The binder covers a surface formed by a long helix near the target's N-terminus and by neighbouring strands and loops, with hydrophobic side chains in the middle and polar ones around the edge. The target is a bacterial photosystem reaction center subunit H, or possibly one domain of it. Every structure and binding effect described here is computed rather than measured.

Target sequence: MPDATRNASTILRAFGEAQAELVGKTVVLTDGKAGTVEHVWLDDIHGLRISVRGHNGKWPVSTIKFVEKDTP

Starting binder sequence: SNEKELKKMFKIIWRQIKENYKSLKESAKTKNEKKLVEALEEVLEVENEEEIEEMDEEELKELEKKFIKVFKLAKKLVQ

Here is the predicted structure of the unmutated complex.
Amino acid sequence: MPDATRNASTILRAFGEAQAELVGKTVVLTDGKAGTVEHVWLDDIHGLRISVRGHNGKWPVSTIKFVEKDTP
Amino acid sequence: SNEKELKKMFKIIWRQIKENYKSLKESAKTKNEKKLVEALEEVLEVENEEEIEEMDEEELKELEKKFIKVFKLAKKLVQ
């Protein structure tokens, strides 16, 4: 029998799908360094957070810029 | 420049909320489940995805806050 817990899980999965759109994109951090998004999390305290390959730490989405990709 | 990617992400979440809202509303029984329904209703004040595309920075920040509330309440229910 479906219940609200199953519906809540479906909504959480939607957040995961949305976050997956950002993985692999090139971003510029506030210190000017560029990197590739490795993981994305939604933090219930800090909001949407991103980790970048090769860099320690988690960065709020509002503090990074996504670079539009030109042809490699 | 991050508005474009943020809008894409918010549209995905909004769409799923829209598709699941009625089922959740009909199945919600507890206080916390009804709080989640109310948070979904706040998100669904946005009537369609094109409204998200038209949002400015301030509107996107407000929508993000509503999404965080939804996420927090949904996590609480599935623990």
């Amino acid at each position: 029998m479906p219940d609200a817990t199953r519906n809540a899980s479906t909504i959480l999965r939607a957040f995961g799908e949305a976050q997956a759109e950002l993985v692999g994109k090139t971003v510029v951090l506030t210190d000017g360094k560029a990197g590739t998004v490795e993981h994305v999390w939604l933090d219930d305290i800090h909001g949407l957070r991103i980790s970048v390959r090769g860099h320690n730490g988690k960065w709020p989405v509002s503090t990074i810029k996504f670079v539009e990709k030109d042809t490699p | 420049s991050n508005e474009k990617e943020l809008k894409k992400m918010f549209k995905i979440i909004w769409r799923q909320i829209k598709e699941n809202y009625k089922s959740l509303k009909e199945s919600a029984k507890t206080k916390n489940e009804k709080k989640l329904v109310e948070a979904l209703e706040e998100v669904l004040e946005v009537e369609n995805e094109e409204e998200i595309e038209e949002m400015d920075e301030e509107e996107l920040k407000e929508l993000e806050k509503k999404f965080i509330k939804v996420f927090k309440l949904a996590k609480k229910l599935v623990q």

This 79-residue minibinder meets the target mainly through helices 1 and 4. Each mutant is built on the best design so far, called the reference, and its edits carry forward only if it is predicted to bind better.

## Mutant 1: F71K

Binder Phe71, in helix 4, lies against target Leu12, Phe15 and Leu42. The prediction flags F71K as a possible affinity gain, and the mutant becomes the reference. Lys71 keeps only the Phe15 contact, while binder Ile68 picks up Leu42. The contacts do not explain the gain, though they suggest that a ring is dispensable here.

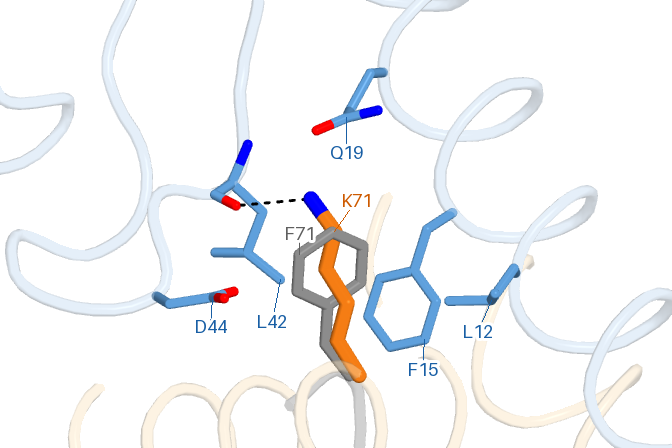
F71K beside target Leu12, Phe15 and Leu42, with the old side chain gray, the new one orange and target residues blue. Here and below, any dashes link polar atoms that lie close in one sampled model; the text counts only contacts that most of the models share.

## Mutant 2: S1I and N2S

Binder Ser1 grazes target Phe66 and Glu68, while binder Asn2 rests on Phe66 and hydrogen-bonds to the backbone of target Val61 and Ile64. What this pair does to predicted binding is reduce it. Ile1 and Ser2 only brush the target. Serine may be too short to make the backbone bonds, but neither edit is tested alone.

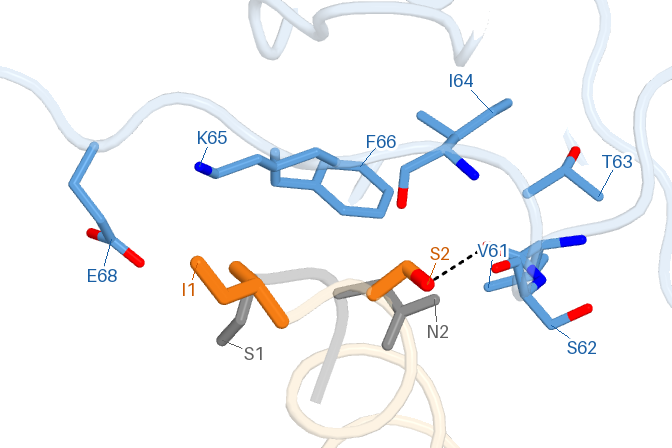
S1I and N2S near target Val61, Ile64 and Phe66.

## Mutant 3: A74G

Binder Ala74, in helix 4, sits against target Ala8 and Leu12. A74G is expected to be about neutral for binding, so alanine stays. Glycine hardly reaches either residue, which suggests that the methyl group contributes little.

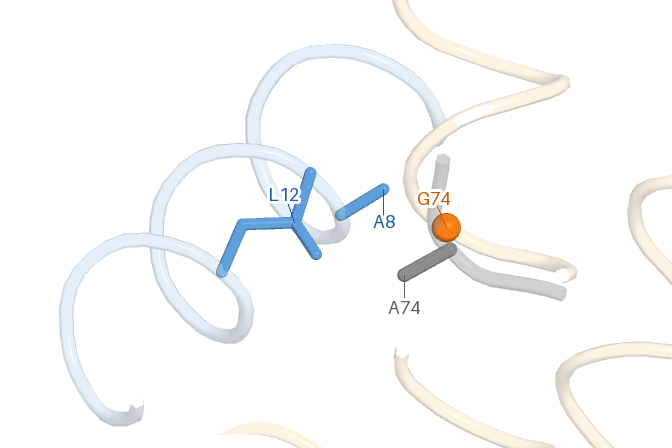
A74G facing target Ala8 and Leu12.

## Mutant 4: S23D

Binder Ser23, in helix 1, hydrogen-bonds to target Asn7. For this binder, S23D is modelled as binding-neutral. Asp23 loses the bond and only skims target Pro2 and Asn7, so this hydrogen bond at the edge is probably worth little.

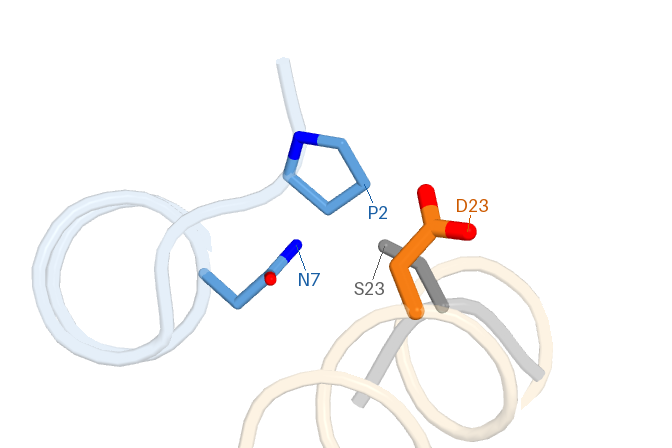
S23D near target Pro2 and Asn7.

## Mutant 5: Q16A

Binder Gln16, midway along helix 1, touches target Ala14. Relative to the reference, Q16A is predicted to favor complex formation, and it is carried forward. Ala16 makes little contact itself, but in helix 4, Glu64 now meets target Leu42 and Lys71 hydrogen-bonds to target Gln19. A smaller side chain may let the binder settle more comfortably, and alanine also suits a helix.

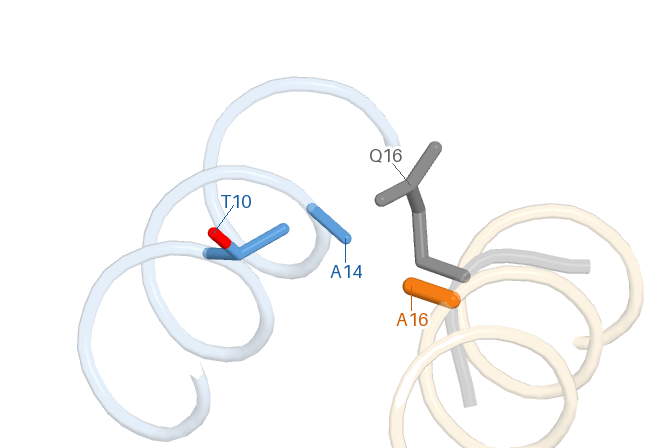
Q16A opposite target Thr10 and Ala14.

## Mutant 6: S27Y

In the reference, Ser27 of binder helix 1 hydrogen-bonds to the backbone of target Ala4. S27Y is flagged as making little difference to computed affinity. The ring lies on target Pro2 and Asp3, while binder Ser23 and Leu24 lose their hydrogen bonds to target Asn7. New packing may simply offset lost polar contacts.

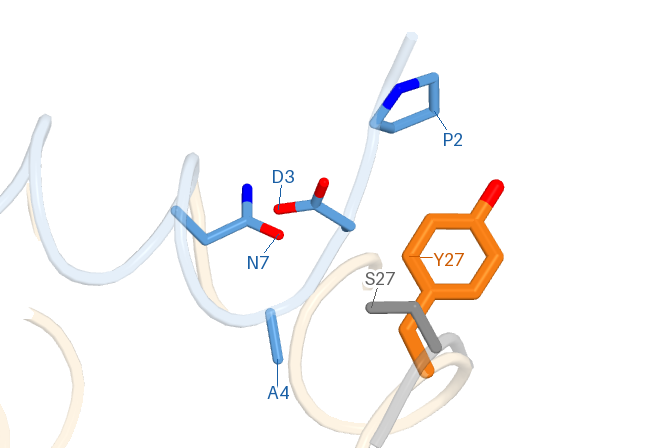
S27Y among target Pro2, Asp3, Ala4 and Asn7.

## Mutant 7: N20Q

Binder Asn20, in helix 1, hydrogen-bonds to target Asn7 and nestles against it, Thr10 and Ile11. What N20Q does to modelled binding is essentially nothing. Glutamine retains the bond and the Thr10 and Ile11 contacts, so the site apparently accepts the same amide on a longer arm.

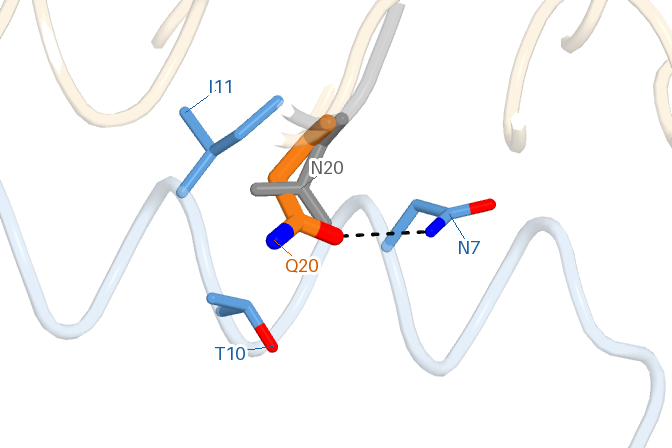
N20Q with target Asn7, Thr10 and Ile11.

## Mutant 8: M9R and N20F

Binder Met9, in helix 1, lies among target Ala18, Leu22 and Leu48, and binder Asn20 bonds to target Asn7. Together, M9R and N20F are expected to be severely detrimental to binding. The mutant cannot be placed reliably on the target, so its contacts are unknown. Arginine would bring charge into a hydrophobic patch, and phenylalanine cannot make the amide's hydrogen bond; either or both could be responsible.

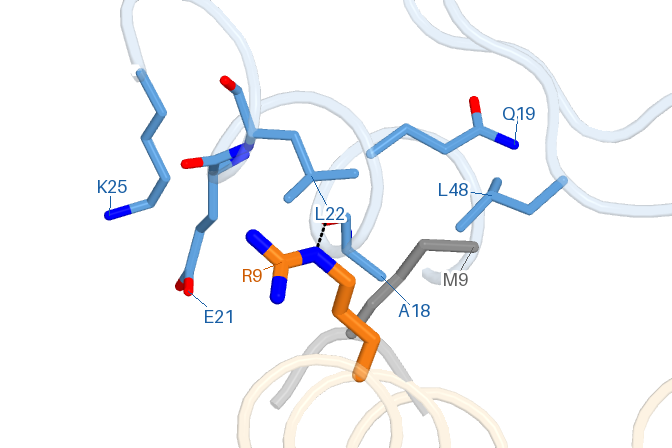
The M9R site, with target Ala18, Leu22 and Leu48.

## Mutant 9: E5I

Binder Glu5, early in helix 1, touches target Lys25 and Phe66 and forms a salt bridge with the lysine. For this binder, E5I hinders predicted binding. Ile5 contacts target Leu22 and Phe66, and binder Lys8 pairs with target Glu21. These gains apparently fail to repay the loss of the Lys25 bridge and of hydrogen bonds from binder Ser27 and Lys71.

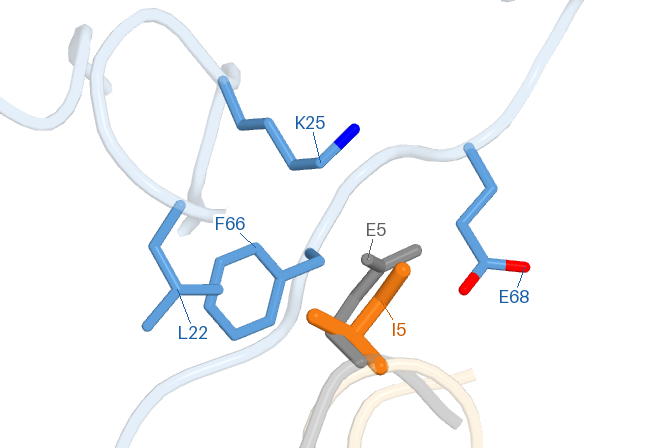
E5I beside target Leu22, Lys25 and Phe66.

## Mutant 10: I13R

Binder Ile13, in helix 1, fits against target Phe15 and Ala18. Relative to the reference, I13R strongly disfavors complex formation in the model. Arg13 still touches Phe15 but leaves Ala18, and the binder loses both Glu5's salt bridge and Lys71's bond to target Gln19. A long, charged side chain in the hydrophobic center probably disturbs the fit of both helices.

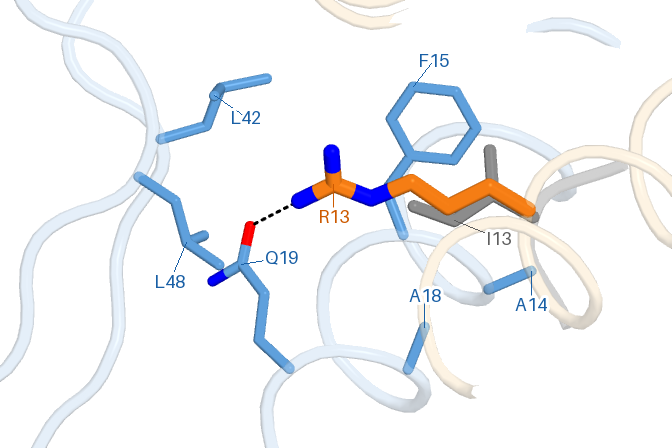
I13R with target Phe15, Ala18 and Gln19.

## Mutant 11: N2Y and E64M

Binder Asn2 bonds to the backbone of target Val61 and Ile64. Binder Glu64, in helix 4, touches target Leu42 and Gly47 and bonds to the backbone of Leu48. The prediction flags the pair as a possible affinity gain, and both edits enter the reference.

Tyr2 lies across target Val61, Ser62 and Phe66, while Met64 contacts Leu42, Gly47 and Leu48. Both edits exchange hydrogen bonds for packing, which plausibly suits these largely nonpolar patches, but their contributions cannot be separated.

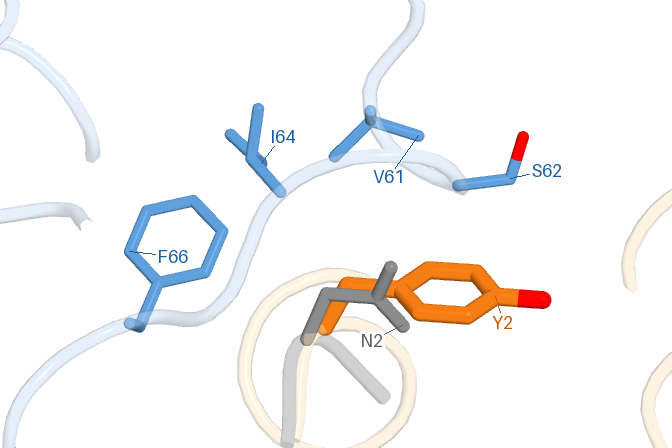
N2Y against target Val61, Ser62, Ile64 and Phe66.

## Mutant 12: L77R

Binder Leu77, near the end of helix 4, touches target Ala8. L77R does essentially nothing to predicted binding. Arg77 keeps that contact, reaches target Ala4 and hydrogen-bonds to Thr5, while binder Ser27 loses touch with Ala4. At this edge, the charge can probably remain in water.

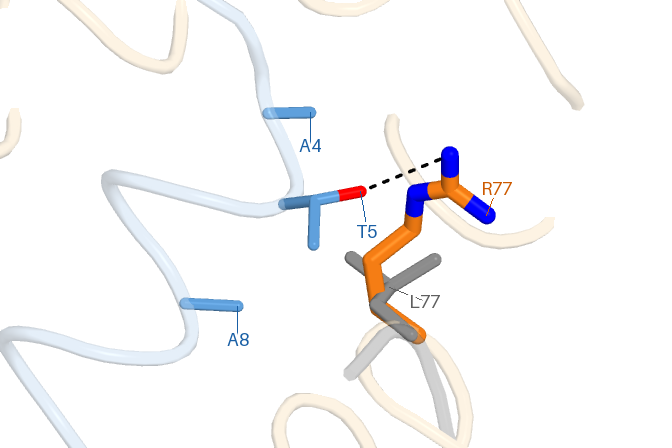
L77R near target Ala4, Thr5 and Ala8.

## Mutant 13: E5I

Binder Glu5 still pairs with target Lys25 and touches Phe66 in the reference carrying Tyr2 and Met64. Here E5I is expected to be detrimental to binding. As before, Ile5 meets target Leu22 and Phe66, binder Lys8 pairs with target Glu21, and binder Lys71 loses its bond to target Gln19. The repeat strengthens the inference that the original salt bridge matters.

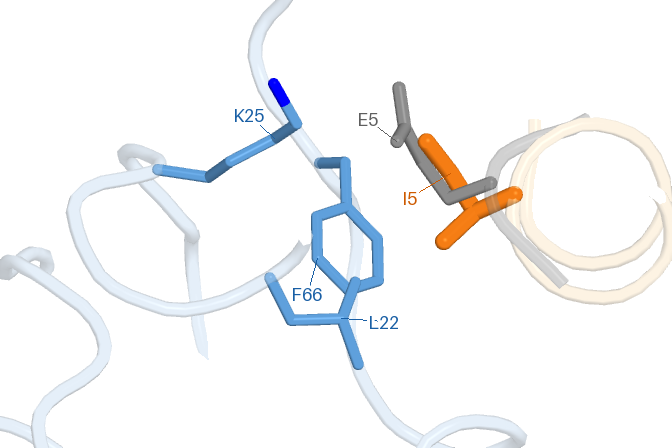
E5I with target Leu22, Lys25 and Phe66.

## Mutant 14: E5K, L40R and K71R

Binder Glu5 pairs with target Lys25, and Leu40, in binder helix 2, touches target Ile11. Binder Lys71 rests on target Phe15 and bonds to Gln19 and the Leu42 backbone. For this binder, the three edits greatly hinder computed binding.

Lys5 now puts a positive charge beside Lys25. Arg40 keeps Ile11 and bonds to target Asn7, which loses its bond to binder Asn20. Arg71 touches Phe15 and Leu42 without lysine's hydrogen bonds. Charge repulsion is a plausible cause, but any of the edits may contribute.

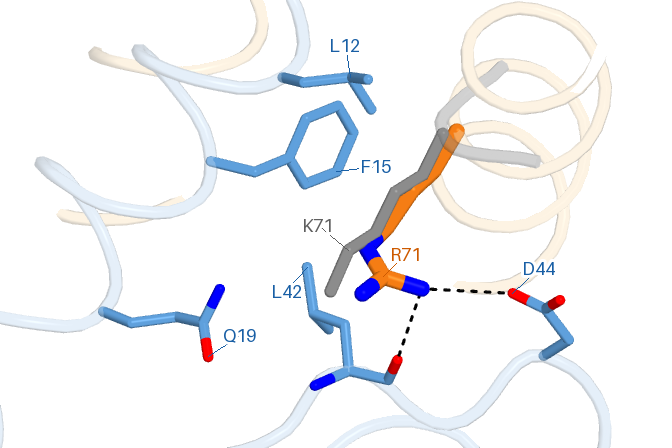
K71R beside target Phe15, Gln19 and Leu42.

## Mutant 15: E5I and W14Y

Binder Glu5 bridges to target Lys25, whereas Trp14, also in helix 1, has no consistent contact with the target. Relative to the reference, the pair is predicted to disfavor complex formation. Tyr14 makes no lasting contact either, and Ile5 again trades Lys25 for target Leu22. Binder Tyr2 and Met64 also lose some packing. Given its earlier results, E5I could account for the decline, leaving the effect of W14Y unknown.

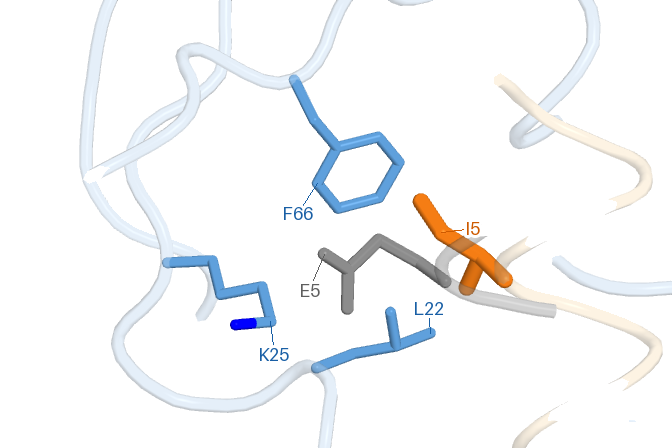
E5I amid target Leu22, Lys25 and Phe66.

## Mutant 16: Y2N, F67A and K75L

Binder Tyr2 covers target Val61, Ser62 and Phe66. In helix 4, binder Phe67 touches target Phe15, and binder Lys75 touches target Leu12. This combination is flagged for a possible gain in predicted affinity and becomes the reference.

Asn2 regains its bond to the Val61 backbone, Ala67 still reaches Phe15, and Leu75 lies on Leu12. Binder Lys71 adds packing against target Leu42, while binder Met64 leaves Leu42 and Gly47. Leucine may suit its hydrophobic neighbour, and alanine may relieve crowding, but no single edit can take the credit.

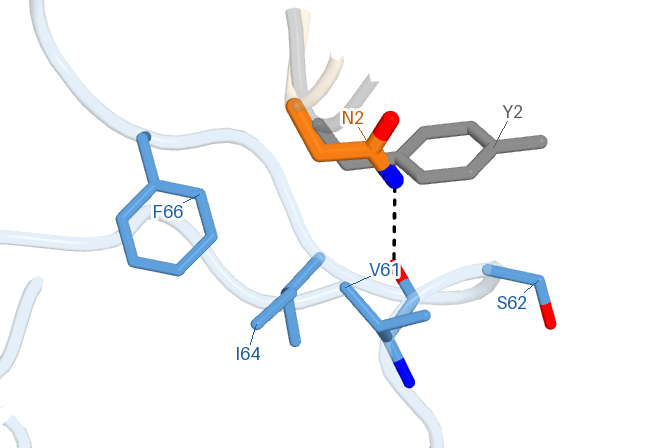
Y2N against target Val61, Ser62, Ile64 and Phe66.

## Mutant 17: A16M and I68R

Binder Ala16 just grazes target Ile11 and Ala14, and binder Ile68, in helix 4, contacts target Leu42, Asp43 and Asp44. What these edits do to modelled binding is reduce it sharply. Met16 presses on Ala14, while Arg68 touches Leu42, Asp44 and Gly47 and bonds to the Asp44 backbone. Meanwhile, binder Ile12 loses Ala14, and binder Asn20 loses Ile11 and its bond to target Asn7. Bulk at position 16 may displace helix 1, consistent with Q16A, though arginine could share the blame.

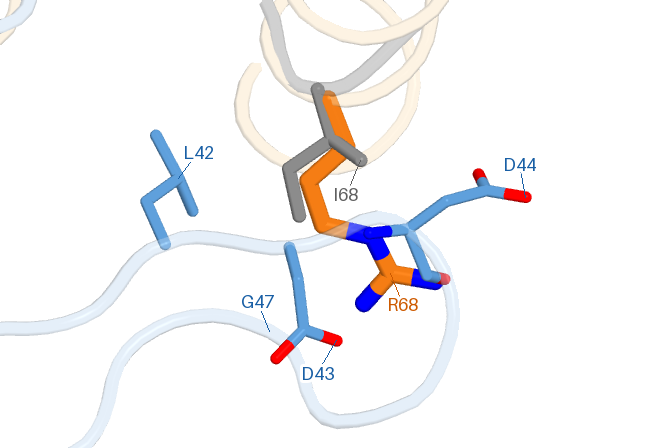
I68R beside target Leu42, Asp43, Asp44 and Gly47.

## What the target wants

The best design is mutant 16, which is predicted to bind far better than the start and has a confidently modelled interface. It carries Q16A, E64M, F67A, F71K and K75L, with position 2 back at asparagine.

Final binder sequence: SNEKELKKMFKIIWRAIKENYKSLKESAKTKNEKKLVEALEEVLEVENEEEIEEMDEEELKELMKKAIKVKKLALKLVQ

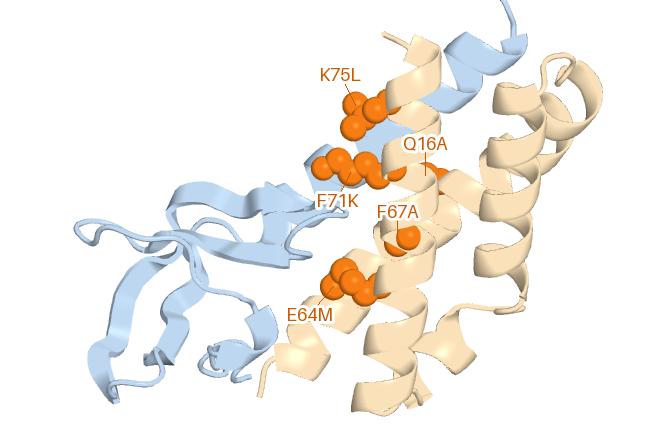
The final complex, with the target pale blue, the binder pale orange and side chains that differ from the start as orange spheres.

The predictions favor a nonpolar center built from side chains of moderate size. Binder Met9, Ile12 and Ile13 cover the region around target Phe15 and Ala18, binder Ala67 and Val70 also meet Phe15, and binder Leu75 and Val78 cover target Leu12. Alanine is preferred to glutamine at binder position 16. Lysine is preferred to phenylalanine at 71, where in the final model it both touches Phe15 and bonds to target Gln19 and the Leu42 backbone. Binder Met64, Ala67 and Leu75 are supported only as parts of combinations.

Around that center, the predictions favor glutamate at binder position 5, opposite target Lys25, and accept either amide at 20, opposite target Asn7. Both asparagine and tyrosine at position 2 appear in improved designs. Positions 23, 27, 74 and 77 tolerate the substitutions tried, without predicted benefit.

The predictions argue most directly against arginine at position 13 and against giving up the salt bridge at 5. Less certainly, because those edits come with others, they argue against charge at 9 or 68, an aromatic ring at 20 and a bulky methionine at 16.